# A nanobody against a Deinococcus DUF4279 protein

An arginine in a loop of the target, a DUF4279 domain-containing protein from an unclassified Deinococcus, meets every complementarity-determining region (CDR) of the starting nanobody. Its neighbours in the loop include a lysine and an isoleucine, and the rest of the site lies on strands bearing basic, hydrophobic and acidic side chains. All structures and binding outcomes here are computed predictions, not laboratory measurements.

Target sequence: MSTLSVKFVASGEFNVKDFTSIAGVSPTRCIEKGERFSNKIPRISEKNRWEYSLPRDSSDIDLDQQVARLTSVFTPNEKAIARFKEECDITYTVLCYFGKSKDSPMPSVFLTSETLSSLSRLRFDIDVDIIEN

Starting nanobody: QVQLVESGGGLVQAGGSLRLSCAASGYTNDDYVFGWFRQAPGKEREGVAAMYLSSGRALYADSVKGRFTISRDKGKNTVYLQMDSLKPEDTATYYCAAEKPIKGDDEFSHWGQGTQVTVSS

The two are predicted to dock like this:
């Protein structure tokens, strides 16, 4: 069964509490520079990270809808979020991960102009990765 | 799509050395972290070393620190694991893996097929 996971990551040299304040959104995970991602591998975060994921059914593979839902969380403060990027060394990325099952057709990537406009106003890059399970 | 092929495994006496190679293709920039993982029969797979290609920074599990060294050869798109002072407990199938640093997950998306290392006492 094919899956889709979508999350927002702010990564860089910035104060995570300051970003929380200007975005008006609590993160689902913060990792500070030098902290481990997990105990399973010898890997640390080389930058401060601020992550947000919506609770959702991973079998819902509608990319445009999932990205639009995620960006809508940030839209109320989009000007402040965009300005913060100009003031700090920070990147904004919407990470999209398709898990394609072997027997499924190749997923098509489609984003409406409305969704693309929202990404642009927020200064959010989008990264879509498709991996056959 | 990133593709990874390991080589260099074999049988070696305790205290000996081996050098594993991971030939990598299908990526166009240094925005990757490469990891070496190992799995012994009946055990969970564990990460033993990782290298960020952009910075060259290397990290090691405590169990191999000081004995294993991860490195790369840019010209050959190859990542190495030099294993010195090998112990019988290092016996495992070794896997090369790669992921983008921005993902921030403990699971890597791209894996090689594995190469066997056996350390006899």
């Amino acid at each position: 069964m094919s899956t889709l996971s979508v999350k927002f990551v702010a990564s860089g040299e910035f104060n995570v509490k300051d970003f929380t304040s200007i975005a008006g959104v609590s993160p689902t995970r913060c990792i500070e520079k030098g902290e481990r991602f997990s105990n399973k591998i010898p890997r640390i975060s080389e930058k401060n990270r601020w992550e947000y994921s919506l609770p959702r059914d991973s079998s819902d593979i509608d990319l445009d809808q999932q990205v639009a839902r995620l960006t809508s969380v940030f839209t109320p403060n989009e000007k402040a979020i965009a300005r913060f990027k100009e003031e700090c060394d920070i990147t904004y990325t919407v990470l999209c991960y398709f898990g394609k099952s072997k027997d499924s057709p190749m997923p098509s990537v489609f984003l409406t102009s409305e969704t693309l406009s929202s990404l642009s106003r927020l200064r959010f890059d989008i990264d879509v990765d498709i991996i056959e399970n | 799509q990133v593709q990874l092929v390991e080589s260099g495994g074999g049988l070696v006496q305790a205290g000996g050395s081996l050098r594993l190679s991971c030939a990598a293709s299908g990526y166009t920039n240094d925005d990757y972290v490469f990891g070496w993982f190992r799995q012994a029969p009946g055990k969970e797979r564990e990460g033993v070393a990782a290298m960020y290609l952009s910075s060259g920074r290397a990290l090691y599990a405590d169990s191999v620190k000081g004995r294993f060294t991860i490195s790369r050869d840019k010209g050959k798109n190859t990542v190495y694991l030099q294993m010195d002072s090998l112990k019988p407990e290092d016996t495992a199938t070794y896997y090369c893996a790669a992921e983008k640093p921005i993902k921030g997950d403990d699971e890597f998306s791209h894996w090689g097929q594995g190469t066997q290392v056996t350390v006899s006492s």

Residues are numbered sequentially along each chain, not by an antibody scheme. The arginine is Arg43, and at the outset it touches the nanobody's Val33 in CDR1, Tyr52 in CDR2, and Pro101, Asp105 and Phe108 in CDR3. Each mutant carries one edit to the running best, which is initially the starting nanobody.

## 1. Glycine 104 to proline

Changing glycine 104 to proline weakens the modelled interaction, so the starting design stays. The backbone of this CDR3 glycine hydrogen-bonds to the target's Arg29. The mutant cannot be placed reliably, which leaves its contacts unknown, but proline restricts the backbone and may exclude a shape that glycine allows.

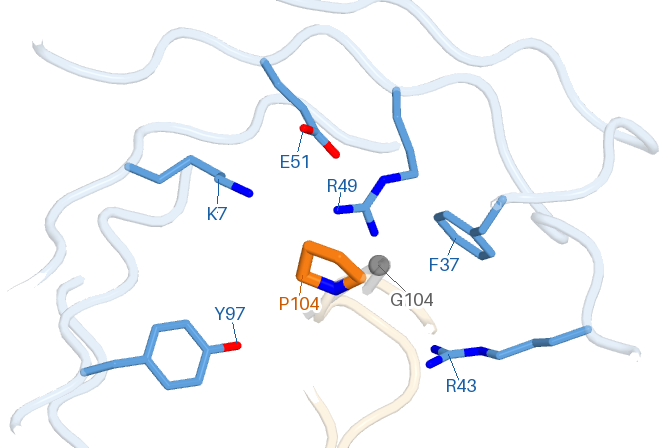
Glycine 104 to proline, with the old residue gray, the new one orange and target residues, including Lys7, Phe37 and Arg49, blue. The close-ups each come from a single predicted structure, whose polar contacts are dashed; the discussion ignores those that don't recur across predictions.

## 2. Lysine 100 to arginine

Changing lysine 100 to arginine strengthens the modelled interaction, and this mutant becomes the running best. The lysine, in CDR3, forms a salt bridge with the target's Asp127. Arginine keeps that bridge and also reaches the target's Asp129. The charge is unchanged, so the gain probably comes from geometry: a broad guanidinium group can span carboxylates lying on the same face of a strand.

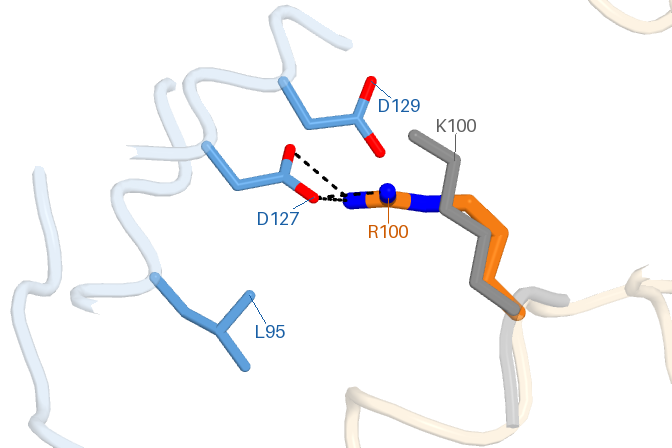
Lysine 100 to arginine, beside the target's Leu95, Asp127 and Asp129.

## 3. Lysine 103 to serine

With the edit of lysine 103 to serine, the modelled interaction gets weaker, and the lysine is retained. In the running best, this CDR3 residue lies against the target's Tyr97 while its backbone hydrogen-bonds to Lys7. Serine keeps that bond and adds a backbone bond to the target's Arg49, but leaves Tyr97. The lost packing, the lost positive charge or both may be responsible.

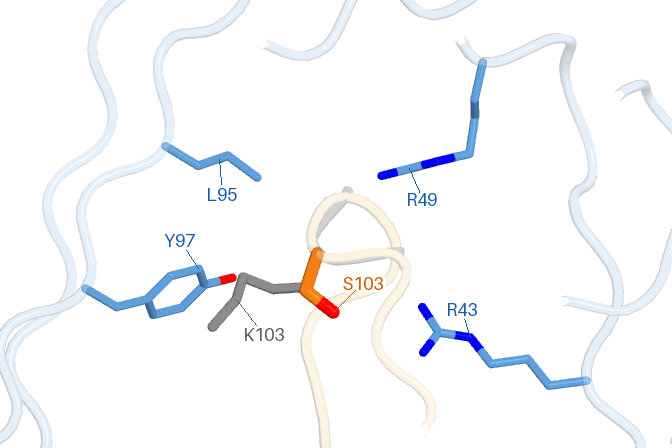
Lysine 103 to serine, with the target's Arg43, Arg49, Leu95 and Tyr97.

## 4. Glycine 104 to arginine

The edit of glycine 104 to arginine makes the modelled interaction much weaker and is discarded. No dependable arrangement of the complex emerges, so the fate of the backbone bond to the target's Arg29 is unknown. A long, positive side chain is plausibly a poor match in both size and charge near the target's Arg29 and Arg49.

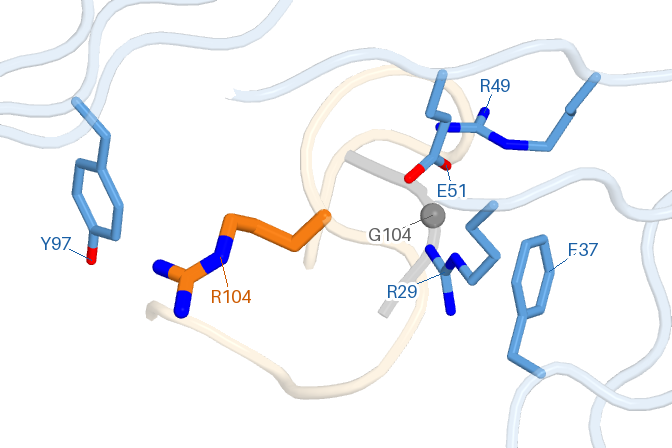
Glycine 104 to arginine, laid onto the earlier design's pose, with the target's Arg29, Phe37, Arg49 and Glu51.

## 5. Phenylalanine 108 to valine

The modelled interaction weakens on changing phenylalanine 108 to valine, so the ring stays. From CDR3, it rests against the target's Ile41 and Arg43, whereas valine only grazes Arg43.

The rest of CDR3 adjusts. Its backbone bonds from Pro101, Lys103 and Gly104 to the target's Arg43, Lys7 and Arg29, respectively, disappear, and Gly104 bonds to Arg43 instead. New salt bridges join Lys103 to the target's Asp129 and Asp105 to its Arg29. These apparently cannot replace a broad hydrophobic surface against the target loop.

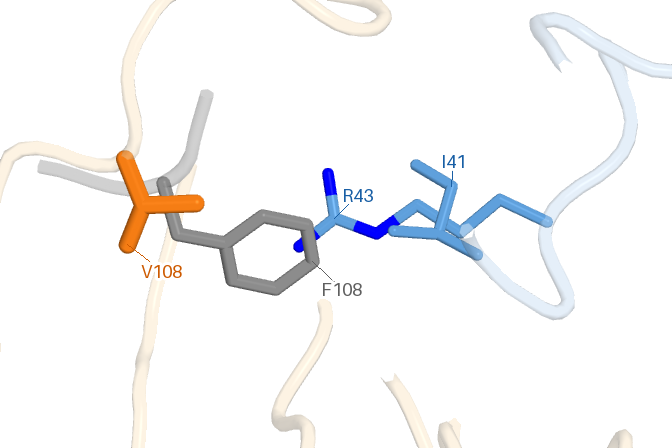
Phenylalanine 108 to valine, with the target's Ile41 and Arg43.

## 6. Glycine 104 to aspartate

Editing glycine 104 to aspartate gives a weaker modelled interaction, and the running best stands. In place of glycine's backbone bond, aspartate makes salt bridges with the target's Lys7 and Arg29 and presses against Phe37, Arg49 and Glu51. That brings its negative charge close to the charge of Glu51, and the nanobody's Lys103 loses its backbone bond to Lys7. Repulsion and crowding may outweigh the new bridges.

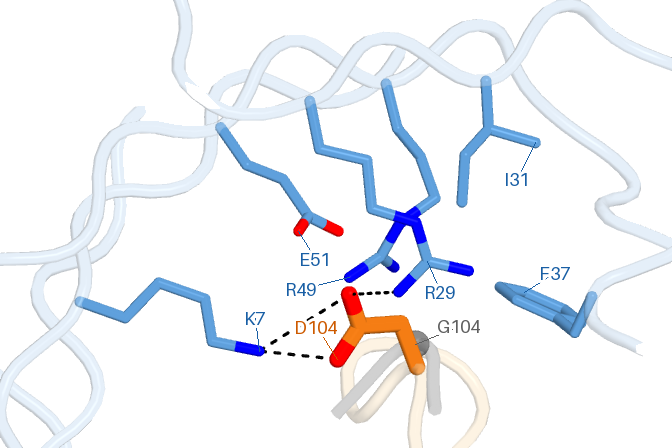
Glycine 104 to aspartate, among the target's Lys7, Arg29, Phe37, Arg49 and Glu51.

## 7. Lysine 103 to tyrosine

Lysine 103 to tyrosine weakens the modelled interaction and is not kept. Tyrosine preserves the contact with the target's Tyr97 and adds Leu95, while its backbone bond moves from Lys7 to Arg43. The nanobody's Ile102 also gains contact with the target's Thr93. Since serine packs less and tyrosine more, yet both fall short, their shared lack of positive charge is a likely explanation.

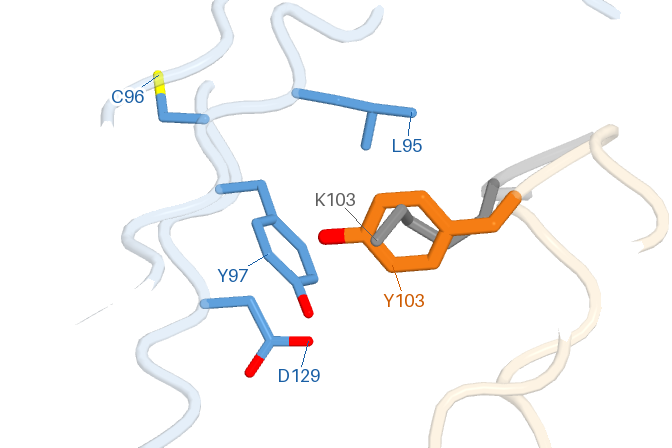
Lysine 103 to tyrosine, near the target's Leu95, Tyr97 and Asp129.

## 8. Glutamate 107 to aspartate

On changing glutamate 107 to aspartate, the modelled interaction becomes much stronger, and the edit joins Arg100 in the running best. The CDR3 glutamate has no lasting partner on the target, but aspartate forms a salt bridge with Lys40. Next door, the nanobody's Asp106 gains a salt bridge with the target's Arg43.

Some contacts go: the nanobody's Leu59 leaves Pro42, its Phe108 leaves Ile41, and its Pro101 loses the backbone bond to Arg43. Shortening the side chain by one methylene seems to align this acidic stretch with the basic target loop well enough to repay those losses.

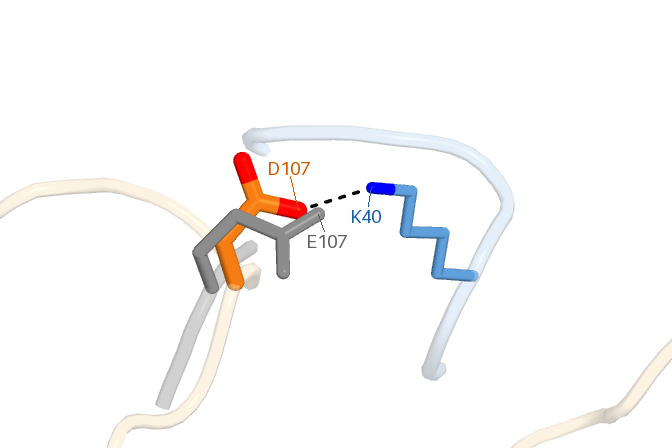
Glutamate 107 to aspartate, with the target's Lys40.

## 9. Valine 33 to isoleucine

Valine 33 to isoleucine leaves the modelled interaction about the same, so valine remains. Either side chain at this CDR1 position sits against the target's Arg43. In the mutant, the nanobody's Glu99 also comes near the like charge of the target's Asp129. There appears to be room for an extra carbon, but no net reward for it.

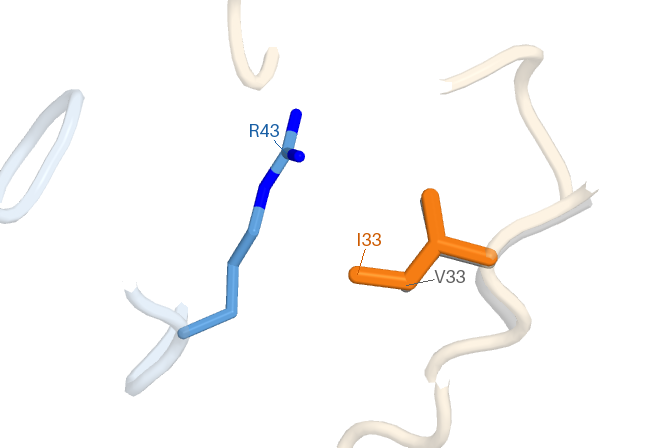
Valine 33 to isoleucine, beside the target's Arg43.

## 10. Glycine 104 to tyrosine

Changing glycine 104 to tyrosine greatly weakens the modelled interaction, and glycine is kept. Tyrosine retains the backbone bond to the target's Arg29 and touches Ile31, Phe37, Ser45 and Arg49. The nanobody's Leu59, Ile102 and Phe108 gain packing too. However, its Val33 parts from the target's Arg43, and its Asp106 loses both the salt bridge to Arg43 and contact with Ile41.

Making room for the ring may disturb the hold on the target loop. With proline, arginine and aspartate also disfavoured, glycine's small size or backbone freedom is probably what counts.

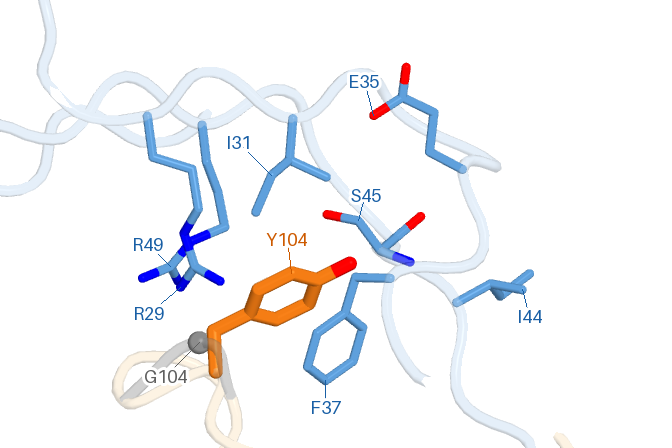
Glycine 104 to tyrosine, among the target's Arg29, Ile31, Phe37, Ser45 and Arg49.

## 11. Arginine 57 to threonine

The edit of arginine 57 to threonine yields a stronger modelled interaction and is carried forward with Arg100 and Asp107. The CDR2 arginine merely brushes the target's Ile44 and Glu46. Threonine hydrogen-bonds to Glu46, and the nanobody's Phe108 regains its contact with the target's Ile41. A short, well-placed hydroxyl seems to serve this glutamate better than a flexible positive side chain that does not pair with it.

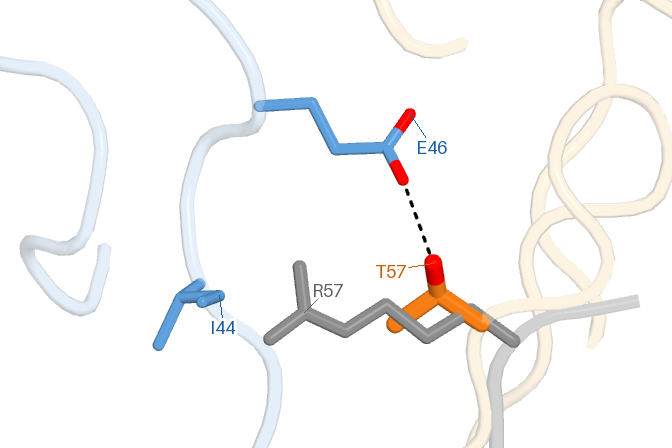
Arginine 57 to threonine, with the target's Ile44 and Glu46.

## 12. Tyrosine 52 to leucine

With tyrosine 52 changed to leucine, the modelled interaction is essentially unchanged, and the edit is not adopted. The CDR2 tyrosine lies against the target's Arg43 and Glu46 and hydrogen-bonds to Arg43 and the backbone of Ile44. Leucine keeps only the Glu46 contact. Meanwhile, the nanobody's Leu59 meets the target's Pro42, and its Asp106 bonds to the backbone of Ser38. Either these gains compensate, or the tyrosine's hydrogen bonds contribute little overall.

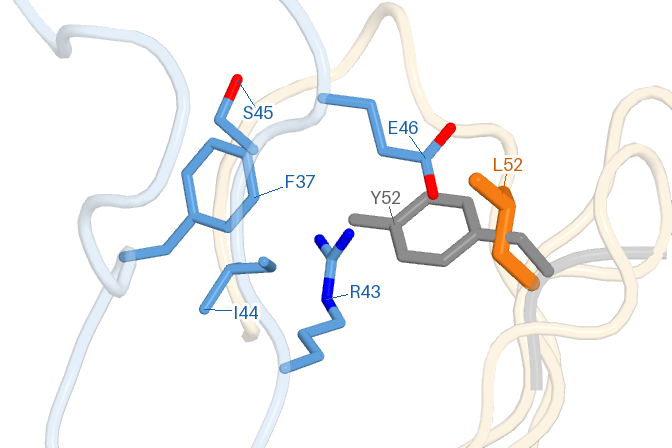
Tyrosine 52 to leucine, near the target's Arg43, Ile44 and Glu46.

## 13. Lysine 103 to glutamate

Editing lysine 103 to glutamate leaves the modelled interaction far weaker, so lysine stays. Locally little changes, as glutamate still touches the target's Tyr97 and makes the backbone bond to Lys7. Elsewhere, the nanobody's Val33 loses the target's Arg43 and its Asp106 loses Lys40 and Ile41, while its Glu99 pairs with Arg43 and its Leu59 meets Pro42.

Neutral replacements at position 103 are costly, and charge reversal is more so. That trend suggests a preference for positive charge, perhaps because the target's Asp129 is nearby.

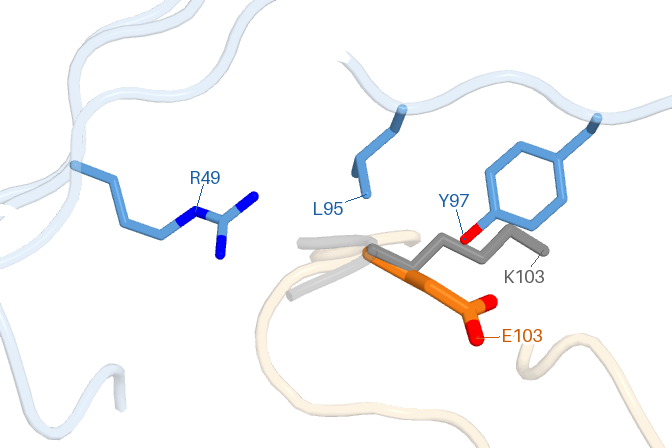
Lysine 103 to glutamate, with the target's Arg49, Leu95 and Tyr97.

## 14. Arginine 100 to histidine

Arginine 100 to histidine sharply weakens the modelled interaction and is set aside. Arginine bridges the target's Asp127 and Asp129, whereas the mutant's placement is too uncertain for contacts to be assigned. Histidine is shorter than arginine or lysine and mostly uncharged at neutral pH, so it probably lacks both the reach and the charge for this acidic patch.

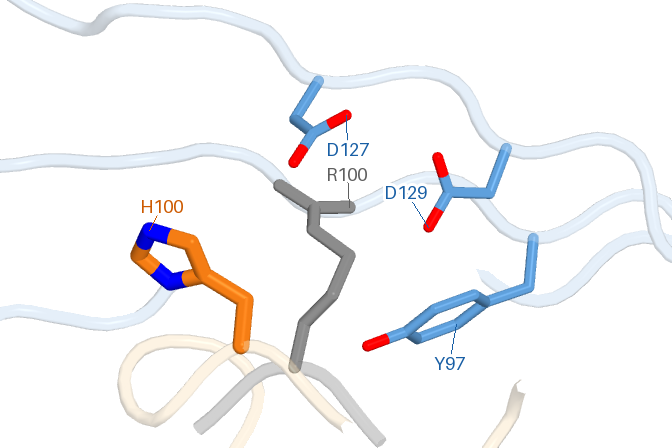
Arginine 100 to histidine, with the target's Tyr97, Asp127 and Asp129.

## 15. Serine 54 to glycine

After the edit of serine 54 to glycine, the modelled interaction holds roughly steady, and serine is left in place. Neither residue makes a persistent contact with the target, which fits a CDR2 position lying outside the working interface.

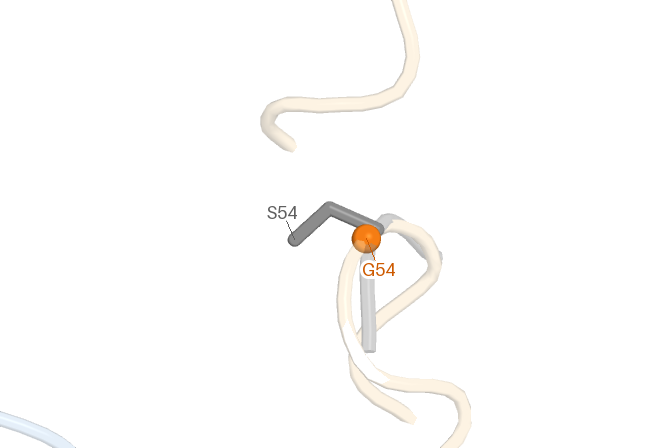
Serine 54 to glycine, with no target residue close enough to be drawn.

## 16. Valine 33 to arginine

Changing valine 33 to arginine produces a much weaker modelled interaction, and the running best is unchanged. Valine nestles against the target's Arg43, but the mutant gives no trustworthy complex to compare. Because isoleucine is tolerated here, the likely trouble is arginine's greater length, or its positive charge beside another arginine.

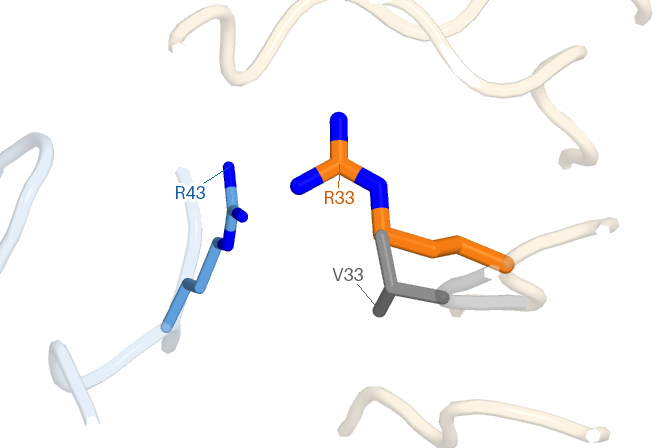
Valine 33 to arginine, with the target's Arg43.

## 17. Glutamate 99 to aspartate

With the edit of glutamate 99 to aspartate, the modelled interaction gets far weaker, so glutamate is retained. This CDR3 glutamate only skims the target's Tyr97. Aspartate forms a salt bridge with the target's Arg43, but the nanobody's Asp106 loses its own bridge to that arginine, along with its contact with Ile41. The nanobody's Leu59 picks up Pro42. The aspartates may compete for Arg43, with the new pairing displacing a more useful one.

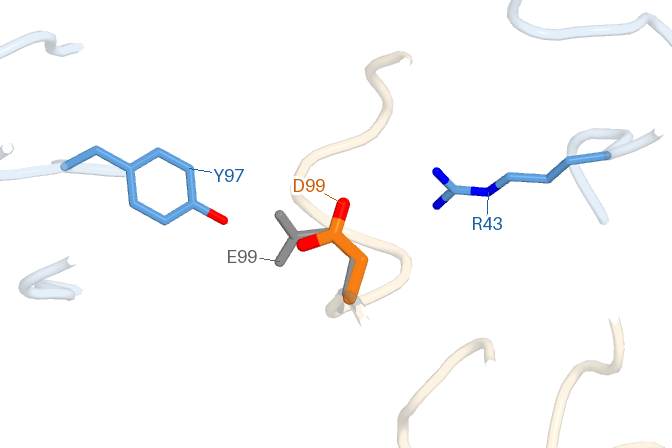
Glutamate 99 to aspartate, with the target's Arg43 and Tyr97.

## 18. Aspartate 107 to serine

Aspartate 107 to serine weakens the modelled interaction greatly and is not carried forward. The salt bridge to the target's Lys40 vanishes, and serine finds no stable partner. The nanobody's Ala50 and Asp106 both leave the target's Ile41, and Asp106 leaves Lys40. Its Leu59 gains Pro42, while its Glu99 approaches the like-charged Asp129. Glutamate offers the charge and serine the shortness, but position 107 appears to need both together.

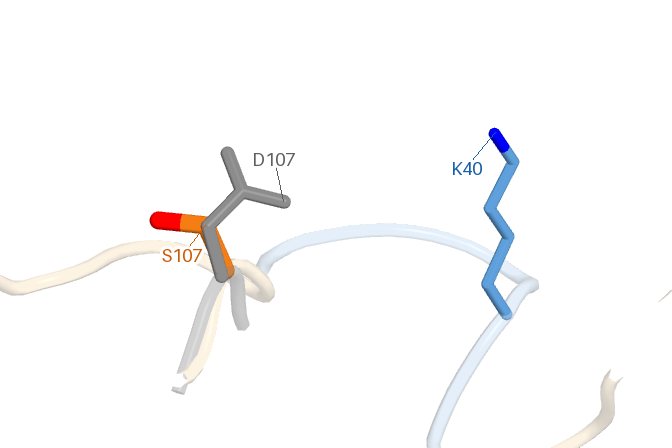
Aspartate 107 to serine, with the target's Lys40.

## What the target wants from a binder

The best design overall combines arginine 57 to threonine, lysine 100 to arginine and glutamate 107 to aspartate. Its modelled interaction is much stronger than that of the starting nanobody, and its interface is predicted with confidence.

Final nanobody: QVQLVESGGGLVQAGGSLRLSCAASGYTNDDYVFGWFRQAPGKEREGVAAMYLSSGTALYADSVKGRFTISRDKGKNTVYLQMDSLKPEDTATYYCAAERPIKGDDDFSHWGQGTQVTVSS

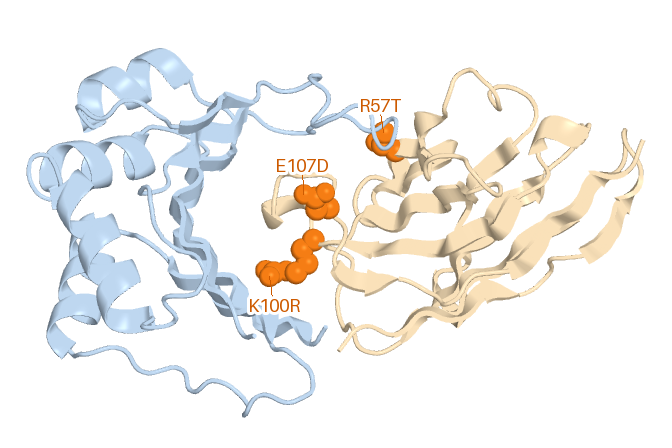
The whole final complex, with the target pale blue, the nanobody pale orange and the side chains that differ from the start as orange spheres.

Along the target's loop, the predictions favour short acidic side chains supported by hydrophobic packing. The nanobody's Asp107 pairs with Lys40 and its Asp106 with Arg43, while its Phe108 covers Ile41 and Arg43. A modest aliphatic residue suits position 33, and threonine at 57 supplies a hydrogen bond to the target's Glu46. Position 52 accepts leucine, and position 54 glycine, with little predicted effect.

On the target's strands, the predictions favour arginine at nanobody position 100, spanning Asp127 and Asp129, lysine at 103 against Tyr97, and glycine at 104 beside Arg29.

They disfavour every replacement tried at 104, loss of positive charge at 100 or 103, arginine at 33, valine at 108, serine or glutamate at 107, and aspartate at 99. Added contacts alone are a poor guide, since several mutants gain salt bridges or packing yet are predicted to bind more weakly, often while losing contacts elsewhere in CDR3.